Researcher: The target is holo-[acyl-carrier-protein] synthase from a candidate division TA06 bacterium, an enzyme that loads the phosphopantetheine arm onto acyl carrier protein. The site is awkward: greasy L27, W31 and F35 lie among basic R23, R26, K30, R34 and R38, so a binder has to cover oil and answer positive charge at once. Beyond them come F62, E66, L69 and K70, then a loop from T74 to S77. The binder is a nanobody. Both chains are numbered sequentially as shown.
Target sequence: MGITPKAGEEEIQVGIDLVEVGRVQRLIEKWGERFKRRVFTDGEIAFSETLKNKYQSYASRFCAKEALLKAIGTGLSHGVRWKDMEVVDDGRRKPSFSLEGRVAELVGERRVTLSLSHTSEYATAIVILS
Starting nanobody: QVQLQESGGGLVQAGGSLRLSCAASGNIVIILIAGWYRQAPGKEREFVASIDFEDSTNYADSVKGRFTISRDNAKNTVYLQMNSLKPEDTAVYYCAVSFTLFGGRGGGYGYWGQGTQVTVSS

Predicted complex (target, then binder):
Amino acid sequence: MGITPKAGEEEIQVGIDLVEVGRVQRLIEKWGERFKRRVFTDGEIAFSETLKNKYQSYASRFCAKEALLKAIGTGLSHGVRWKDMEVVDDGRRKPSFSLEGRVAELVGERRVTLSLSHTSEYATAIVILS
Amino acid sequence: QVQLQESGGGLVQAGGSLRLSCAASGNIVIILIAGWYRQAPGKEREFVASIDFEDSTNYADSVKGRFTISRDNAKNTVYLQMNSLKPEDTAVYYCAVSFTLFGGRGGGYGYWGQGTQVTVSS
Repeated sequence: MGITPKAGEEEIQVGIDLVEVGRVQRLIEKWGERFKRRVFTDGEIAFSETLKNKYQSYASRFCAKEALLKAIGTGLSHGVRWKDMEVVDDGRRKPSFSLEGRVAELVGERRVTLSLSHTSEYATAIVILS
Repeated sequence: QVQLQESGGGLVQAGGSLRLSCAASGNIVIILIAGWYRQAPGKEREFVASIDFEDSTNYADSVKGRFTISRDNAKNTVYLQMNSLKPEDTAVYYCAVSFTLFGGRGGGYGYWGQGTQVTVSS
């Protein structure tokens, strides 16, 4: 009589990303509103535009979304959209995601944990699906 | 939806040149990273070249100095100029694009073309 694995164990998925703030700034400057409106929600844009260091805010949010895409493993394919991922970070609480659409379906009932860190030059994010 | 259409393949003698094009159409998006891959019969698909939105390029060692990747953002088109072609360059060539910044590191592209045949005769 052997030992069998417990039913229902879920695989933990992790994504990590590192982005230069300056690279995201140049991307936004090159494509303007076309890029911003494709990638960021209205709420994310409105908040970021209130900040002196708005490009750090944009880079952090972009980095967080890239980390989530790495964790789910699909990239931006098969109906996954940037704007279905919203980073909720008003500086008073820990950042988190608000998810909808296909990305919410892919995450399912799993818990999404987000951690962000930055310097003046870099933003990094880790996402854990558990 | 985004569709990628490769063109410019064909039959060419060794030492010759071809220029491949990859036109993106459909729901137009900003291509952050584009790449070319190739697959010969019975072999795994292999990396050839990539280019990012700032025109930073990477090449497989086997094609360095002979192939040049470029792009035209106004036309949503990516190119591969192939010079000094050799019989071992014979393969189906695929373009791929990514709308993320991590797609060009050995894979992770979201969209792929159907491929174009390149045949280099001796």

Modeller: In the starting model, CDR1 and CDR2 cover the basic, greasy helices, with binder D52 and E54 pairing with target arginines. CDR3 reaches F62 through K70, and W82. All the structures and outcomes here are computed, not measured, so experiments could show different binding effects.

Researcher: Start with I30 in CDR1, which rests against target W31, R34 and F35. What is the net effect on predicted binding when the parent is altered to give the I30->F variant?

Modeller: A net gain in predicted binding, and a plain one, so F30 joins the parent. F30 keeps all three contacts and adds target R38. Elsewhere, binder L32 now reaches W31 and L101 reaches R23. The likely reason is that a broad aromatic ring covers more of this mixed surface than isoleucine does.

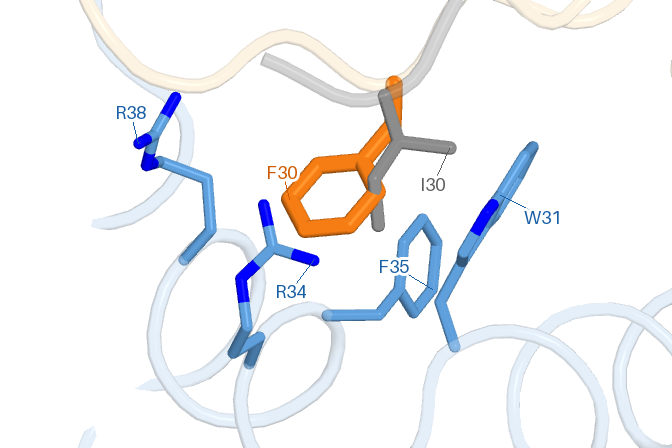
Close-up of I30->F, with the old side chain in gray, the new one in orange and target residues W31, R34, F35 and R38 in blue. Each close-up shows one of several predicted models, with close polar atoms joined by dashes; the text goes by what most predictions agree on, which may be fewer bonds.

Researcher: Next, three substitutions together: L32->I in CDR1, with T100->G and F102->H in CDR3. L32 touches target L27 and W31, T100 touches W82, and F102 lies against E66, L69 and K70. If I introduce all three, does predicted binding go down?

Modeller: Yes, it drops a long way, and the parent stands. I32 holds L27 and W31 and adds F35, but G100 has only faint contact with F62 and E66. H102 swaps its old contacts for a hydrogen bond to target D17, and binder D52 loses its salt bridge with R23. Lost side-chain bulk in CDR3 may be part of it, though the trial cannot divide the blame.

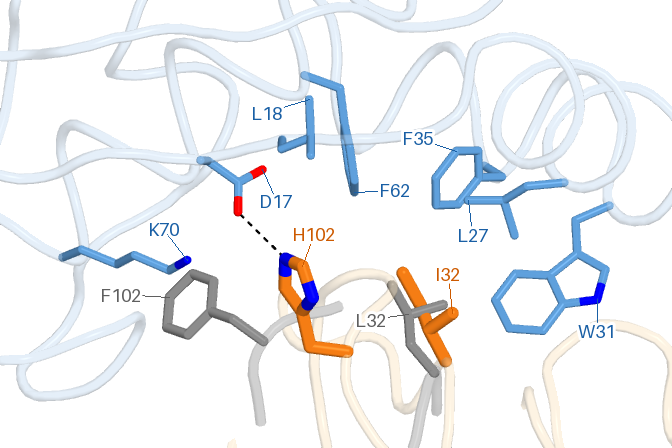
Close-up of L32->I and F102->H, with target residues including D17, L27, W31, F35, F62 and K70.

Researcher: Staying in CDR1, consider I28->V with L32->R. I28 makes only slight contact with target R38, while L32 covers L27 and W31. Do these substitutions make the binder stick better in the predictions?

Modeller: No, they make predicted binding far worse, and the parent is kept. The model doesn't place either new side chain reliably, so there are no contacts to interpret. One inference is that R32 brings positive charge to a site already crowded with it, but I28->V changed too.

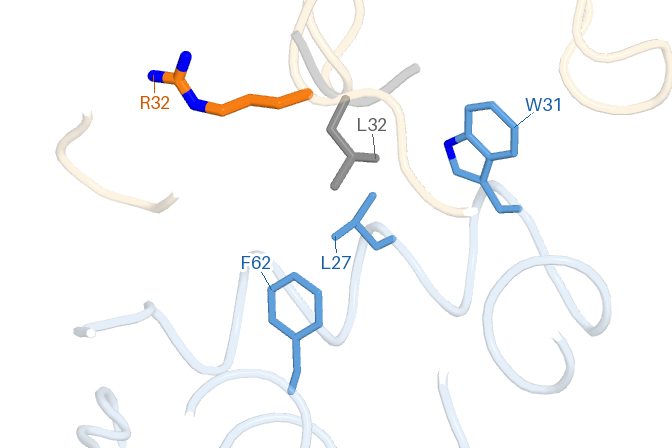
Close-up of L32->R, with target residues L27, W31 and F62.

Researcher: Now a single substitution, F30->L. F30 rests against target W31, R34, F35 and R38. What is the net effect on predicted binding?

Modeller: A net loss in predicted binding, so F30 stays. L30 still meets W31, R34 and F35 but loses R38, and binder L101 lets go of R23 and L27. Leucine is greasy but has no aromatic ring. Since isoleucine was also the poorer choice here, the ring itself probably matters.

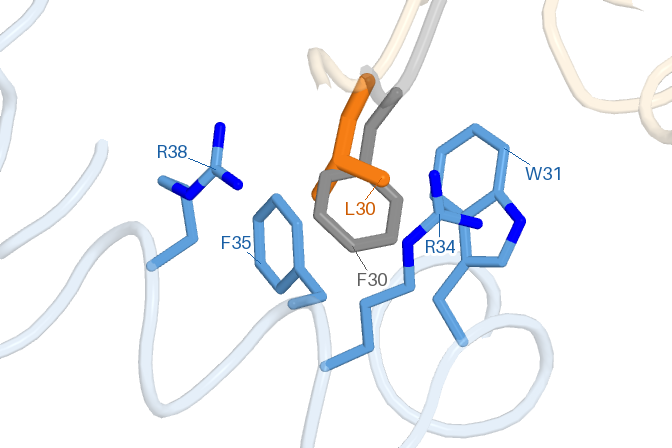
Close-up of F30->L, with target residues W31, R34, F35 and R38.

Researcher: What about I28->Q, F30->Y and T100->Y together? I28 has its slight contact with target R38, F30 its four neighbours, and T100 touches W82. If I introduce them, does predicted binding go down?

Modeller: Yes, sharply, and the parent is unchanged. None of the three new side chains has a trustworthy position in the model, so the contacts cannot explain the fall. Nor can it be pinned on tyrosine at 30, because three positions changed together.

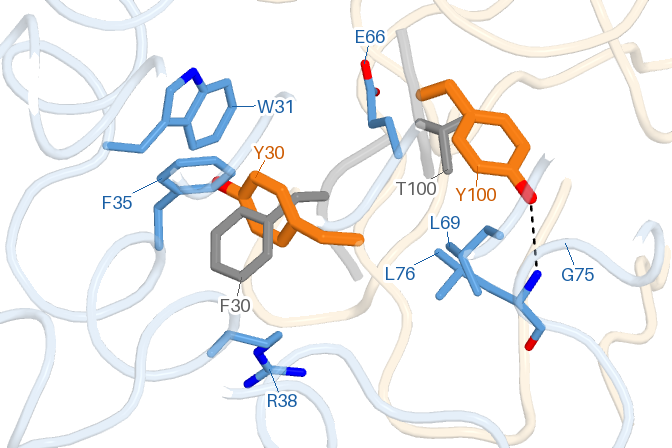
Close-up of F30->Y and T100->Y, with target residues including W31, F35, R38, E66, L69 and L76.

Researcher: Take two positions with no steady target contact: V29->D in CDR1 and G110->E in CDR3. Does this pair make the binder stick better in the predictions?

Modeller: Yes, it plainly improves predicted binding, and both substitutions enter the parent. D29 forms a salt bridge with target R38. E110 lies along G75, L76 and S77, and its side chain hydrogen-bonds to the backbone of L76, although binder Y111 gives up its own bond there. Negative charge facing a basic helix is a sensible explanation for D29, but the two gains cannot be separated.

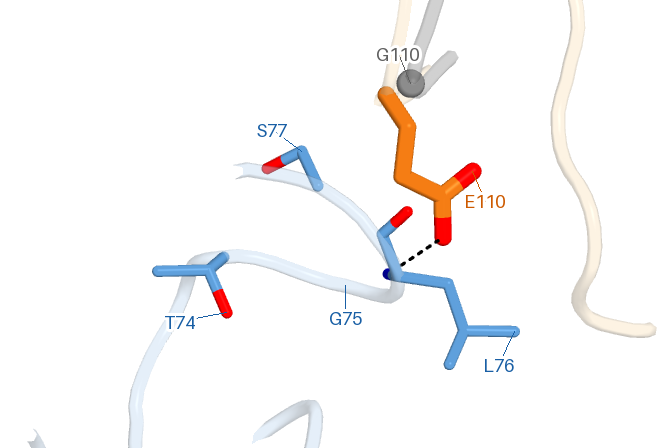
Close-up of G110->E, with target residues T74, G75, L76 and S77.

Researcher: In CDR2, F53 sits over target R23, L27 and W31. What is the net effect on predicted binding when the parent is altered to give the F53->H variant?

Modeller: A large net loss in predicted binding, so F53 remains. H53 keeps R23 and L27 but loses W31. Next to it, D52 drops its salt bridge with R23, and E110 loses G75. Histidine is smaller and more polar than phenylalanine, which probably suits the greasy part of this patch less well.

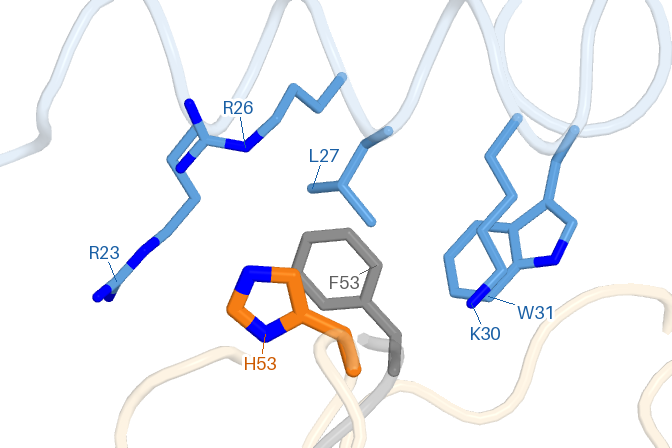
Close-up of F53->H, with target residues R23, R26, L27, K30 and W31.

Researcher: Back to I28, with its slight contact to target R38. If I introduce I28->R alone, does predicted binding go down?

Modeller: Yes, by a large margin, and the parent holds. R28 makes a hydrogen bond to R38 through its backbone, but its side chain comes near target R81, like charge against like. D52 also loses R23, while binder D55 picks up K30. Repulsion in an already basic region is the likely problem.

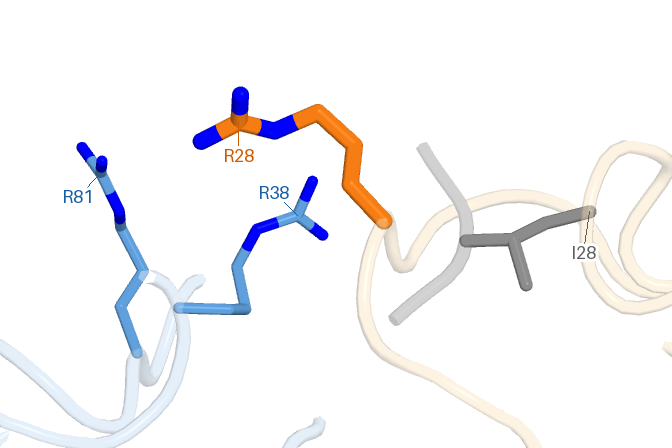
Close-up of I28->R, with target residues R38 and R81.

Researcher: Another set of three: F53->Y, F102->Q and Y111->E. F53 covers target R23, L27 and W31, F102 covers E66, L69 and K70, and Y111 touches S77. Does this set make the binder stick better in the predictions?

Modeller: No, it makes predicted binding worse, and the parent carries on. Y53 keeps its contacts and adds a side-chain hydrogen bond to the backbone of R23. Q102 bonds to the backbone of E66 but loses L69, and E111 has no steady contact. Lost greasy and aromatic surface in CDR3 may outweigh the new polar bonds, though no single substitution is isolated.

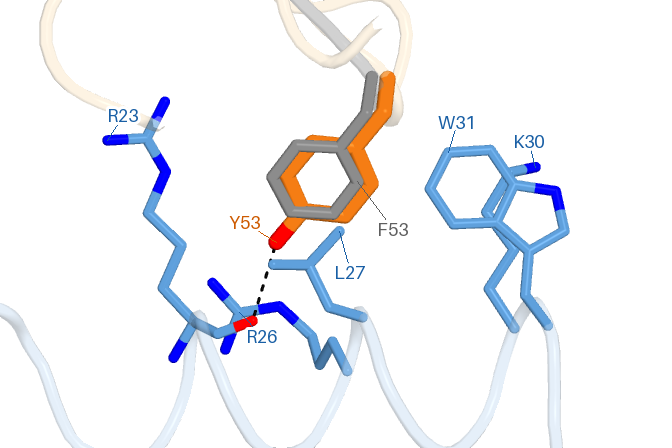
Close-up of F53->Y, with target residues R23, R26, L27, K30 and W31.

Researcher: Try L32->I with F102->W. L32 touches target L27 and W31, and F102 lies on E66, L69 and K70. What is the net effect on predicted binding?

Modeller: A net loss in predicted binding, so neither is adopted. Oddly, both new residues keep the old contacts, and W102 adds G75. The losses are nearby: F99 leaves L76 and E110 leaves S77. Perhaps the larger tryptophan disturbs its neighbours, but L32->I came with it.

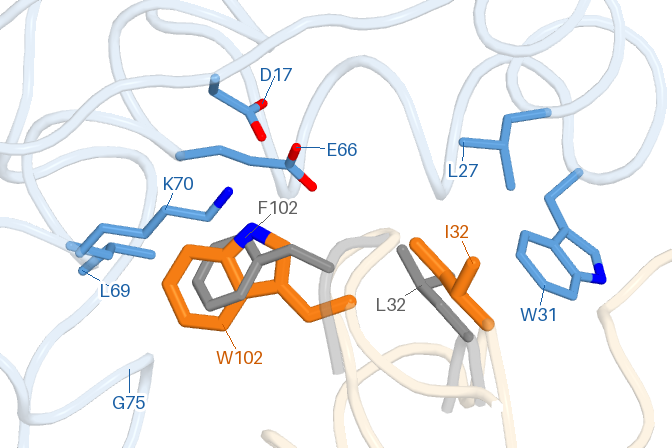
Close-up of L32->I and F102->W, with target residues including L27, W31, E66, L69, K70 and G75.

Researcher: Now L32->I with I33->V. L32 has L27 and W31, while I33 has no steady target contact. If I introduce both, does predicted binding go down?

Modeller: Yes, it drops, and the parent stays as it was. I32 keeps L27 but loses W31, and V33 still touches nothing steadily. In CDR3, F99 loses L76, F102 loses L69 and E110 loses S77. Both changes are small swaps between greasy residues, so side-chain character alone gives no clear reason.

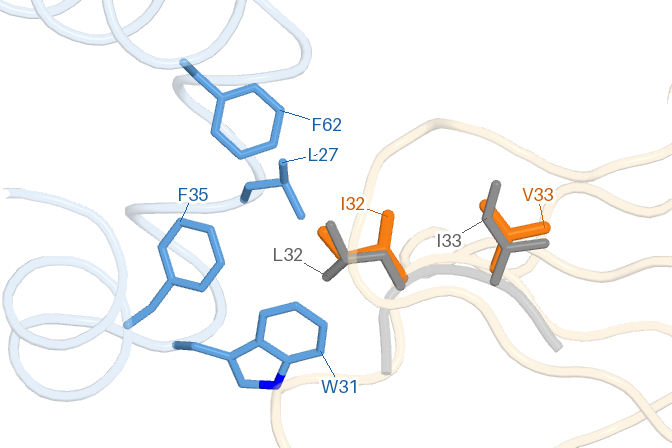
Close-up of L32->I and I33->V, with target residues L27, W31, F35 and F62.

Researcher: Same pair, plus G103->A in CDR3. G103, like I33, has no steady target contact. Does the trio make the binder stick better in the predictions?

Modeller: Yes, it plainly improves predicted binding, and all three join the parent. I32 holds both L27 and W31, and Y111 hydrogen-bonds to the backbone of L76, though T100 loses W82. Because the pair without A103 lost, alanine at 103 makes the difference in this setting. A103 itself touches nothing steadily, so any benefit must be indirect, and the contacts don't show how.

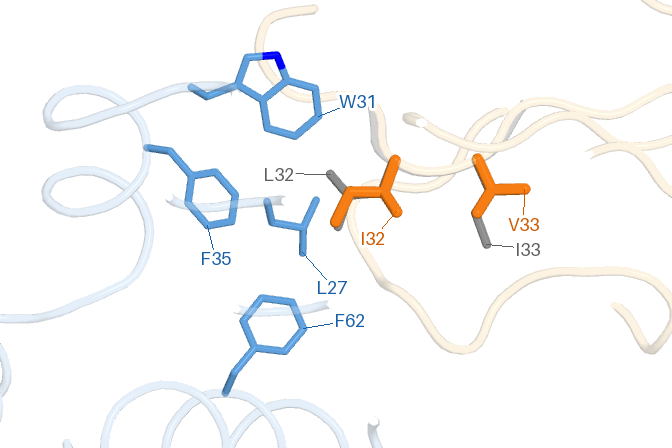
Close-up of L32->I and I33->V in the variant that also carries G103->A, with target residues L27, W31, F35 and F62.

Researcher: D52 in CDR2 forms a salt bridge with target R23. What is the net effect on predicted binding when the parent is altered to give the D52->E variant?

Modeller: A net loss in predicted binding, so D52 stays. E52 still pairs with R23, and D29 and T100 even gain contacts, so the contact picture doesn't explain the loss. The charge is unchanged and only the length differs, which suggests the longer side chain fits less well.

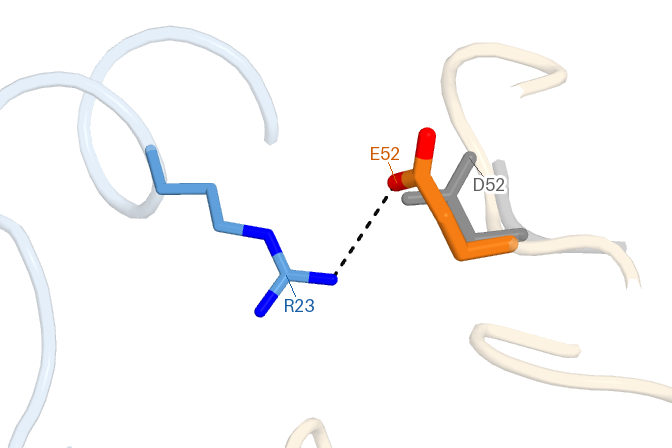
Close-up of D52->E, with target residue R23.

Researcher: In CDR3, consider F102->W with G104->P. F102 covers target E66, L69 and K70, and G104 has no steady contact. If I introduce both, does predicted binding go down?

Modeller: Yes, a long way, and the parent is retained. W102 keeps only K70, while E110 loses G75 and Y111 loses both L76 and S77. Rigid proline in a glycine-rich loop could be responsible, but so could the bulkier tryptophan.

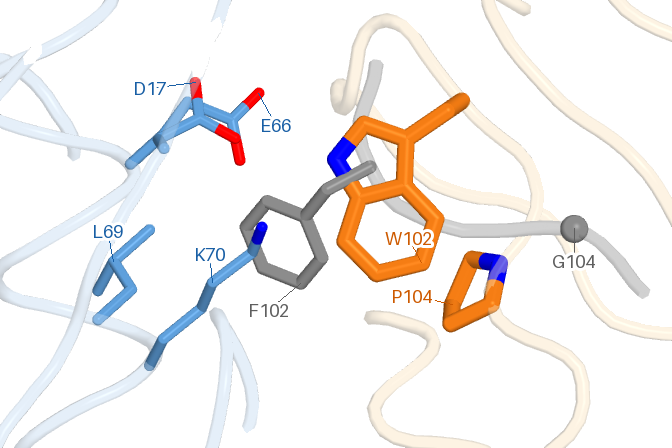
Close-up of F102->W and G104->P, with target residues D17, E66, L69 and K70.

Researcher: Then A34->M in CDR1 with F102->Y. A34 has no steady target contact, and F102 has its usual three. Does this pair make the binder stick better in the predictions?

Modeller: Yes, it plainly improves predicted binding, and both are carried forward. Y102 keeps E66, L69 and K70, and F99 regains L76. Tyrosine preserves the aromatic ring while adding polarity, which may suit a spot between charged residues. M34 still touches nothing steadily, and its share is unknown.

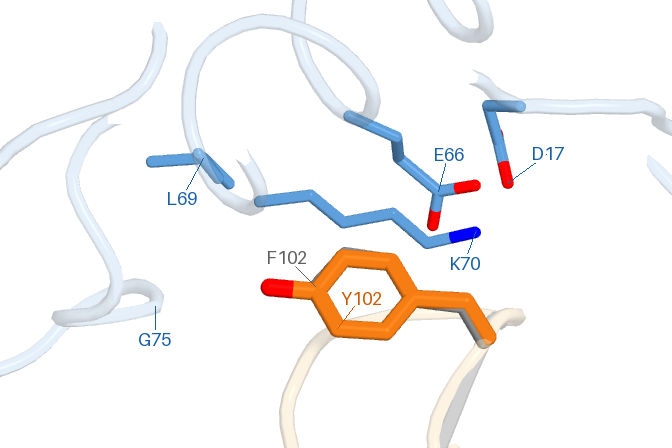
Close-up of F102->Y, with target residues D17, E66, L69, K70 and G75.

Researcher: Next, D29->V, F53->Y and Y102->W. In this parent D29 pairs with target R34, F53 covers R26, L27 and W31, and Y102 covers E66, L69 and K70. What is the net effect on predicted binding?

Modeller: A large net loss in predicted binding, so the parent stands. V29 has only faint contact with R34 and R38. Y53 bonds to the backbone of R23 but loses R26, and W102 keeps all three old contacts. Giving up a negative charge beside arginines is the plainest suspect, though not an isolated one.

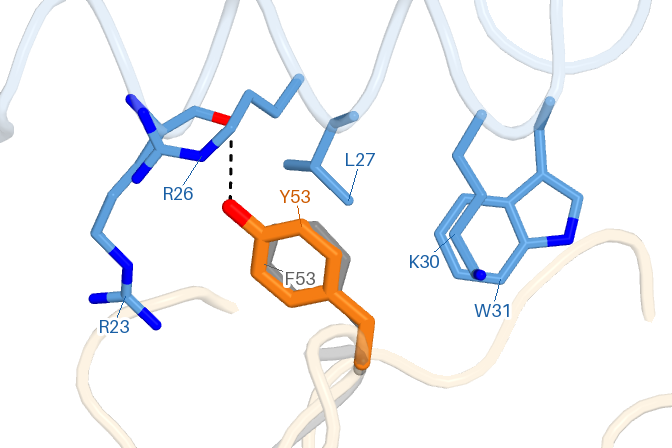
Close-up of F53->Y, with target residues R23, R26, L27, K30 and W31.

Researcher: Which design is best overall, then?

Modeller: The parent from the A34->M and F102->Y trial, with a large predicted gain over the start. It carries V29->D, I30->F, L32->I, I33->V, A34->M, F102->Y, G103->A and G110->E.
Best design: QVQLQESGGGLVQAGGSLRLSCAASGNIDFIIVMGWYRQAPGKEREFVASIDFEDSTNYADSVKGRFTISRDNAKNTVYLQMNSLKPEDTAVYYCAVSFTLYAGRGGGYEYWGQGTQVTVSS

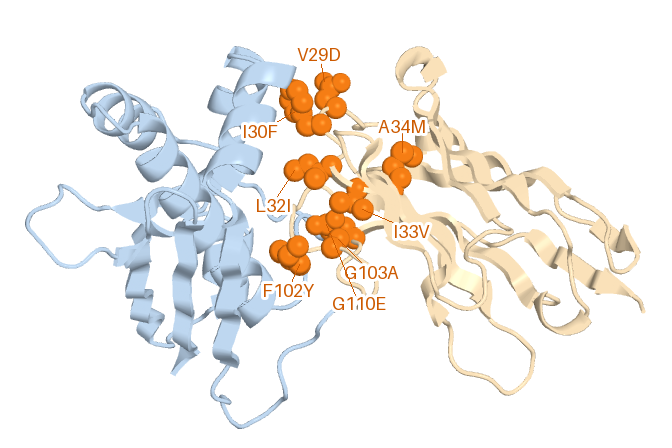
The whole final complex, with the target in pale blue, the binder in pale orange and the side chains that differ from the start as orange spheres.

Researcher: So what does this target want from a binder?

Modeller: The predictions favor aromatic cover flanked by negative charge. At 30, phenylalanine beats isoleucine and leucine over W31, R34, F35 and R38; tyrosine is unresolved. At 53, phenylalanine is favored over histidine, and tyrosine appears only in losing combinations. D52 is preferred to glutamate opposite R23, and E54, never varied, pairs with R26. An acid at 29 looks useful near R34 and R38, though it was never tested alone.

In CDR3, L101, also never varied, fills the space by R23, L27 and F62. Position 102 seems to want an aromatic residue over E66, L69 and K70. Tyrosine arrives in a winning pair, while histidine, glutamine and tryptophan appear only in losing sets. E110 and Y111 serve the L76 and S77 loop. Alanine at 103 helps alongside I32 and V33, for reasons the contacts don't reveal.

What to avoid is added positive charge facing the basic helices: arginine at 28 is predicted to be harmful by itself, and arginine at 32 fails in company.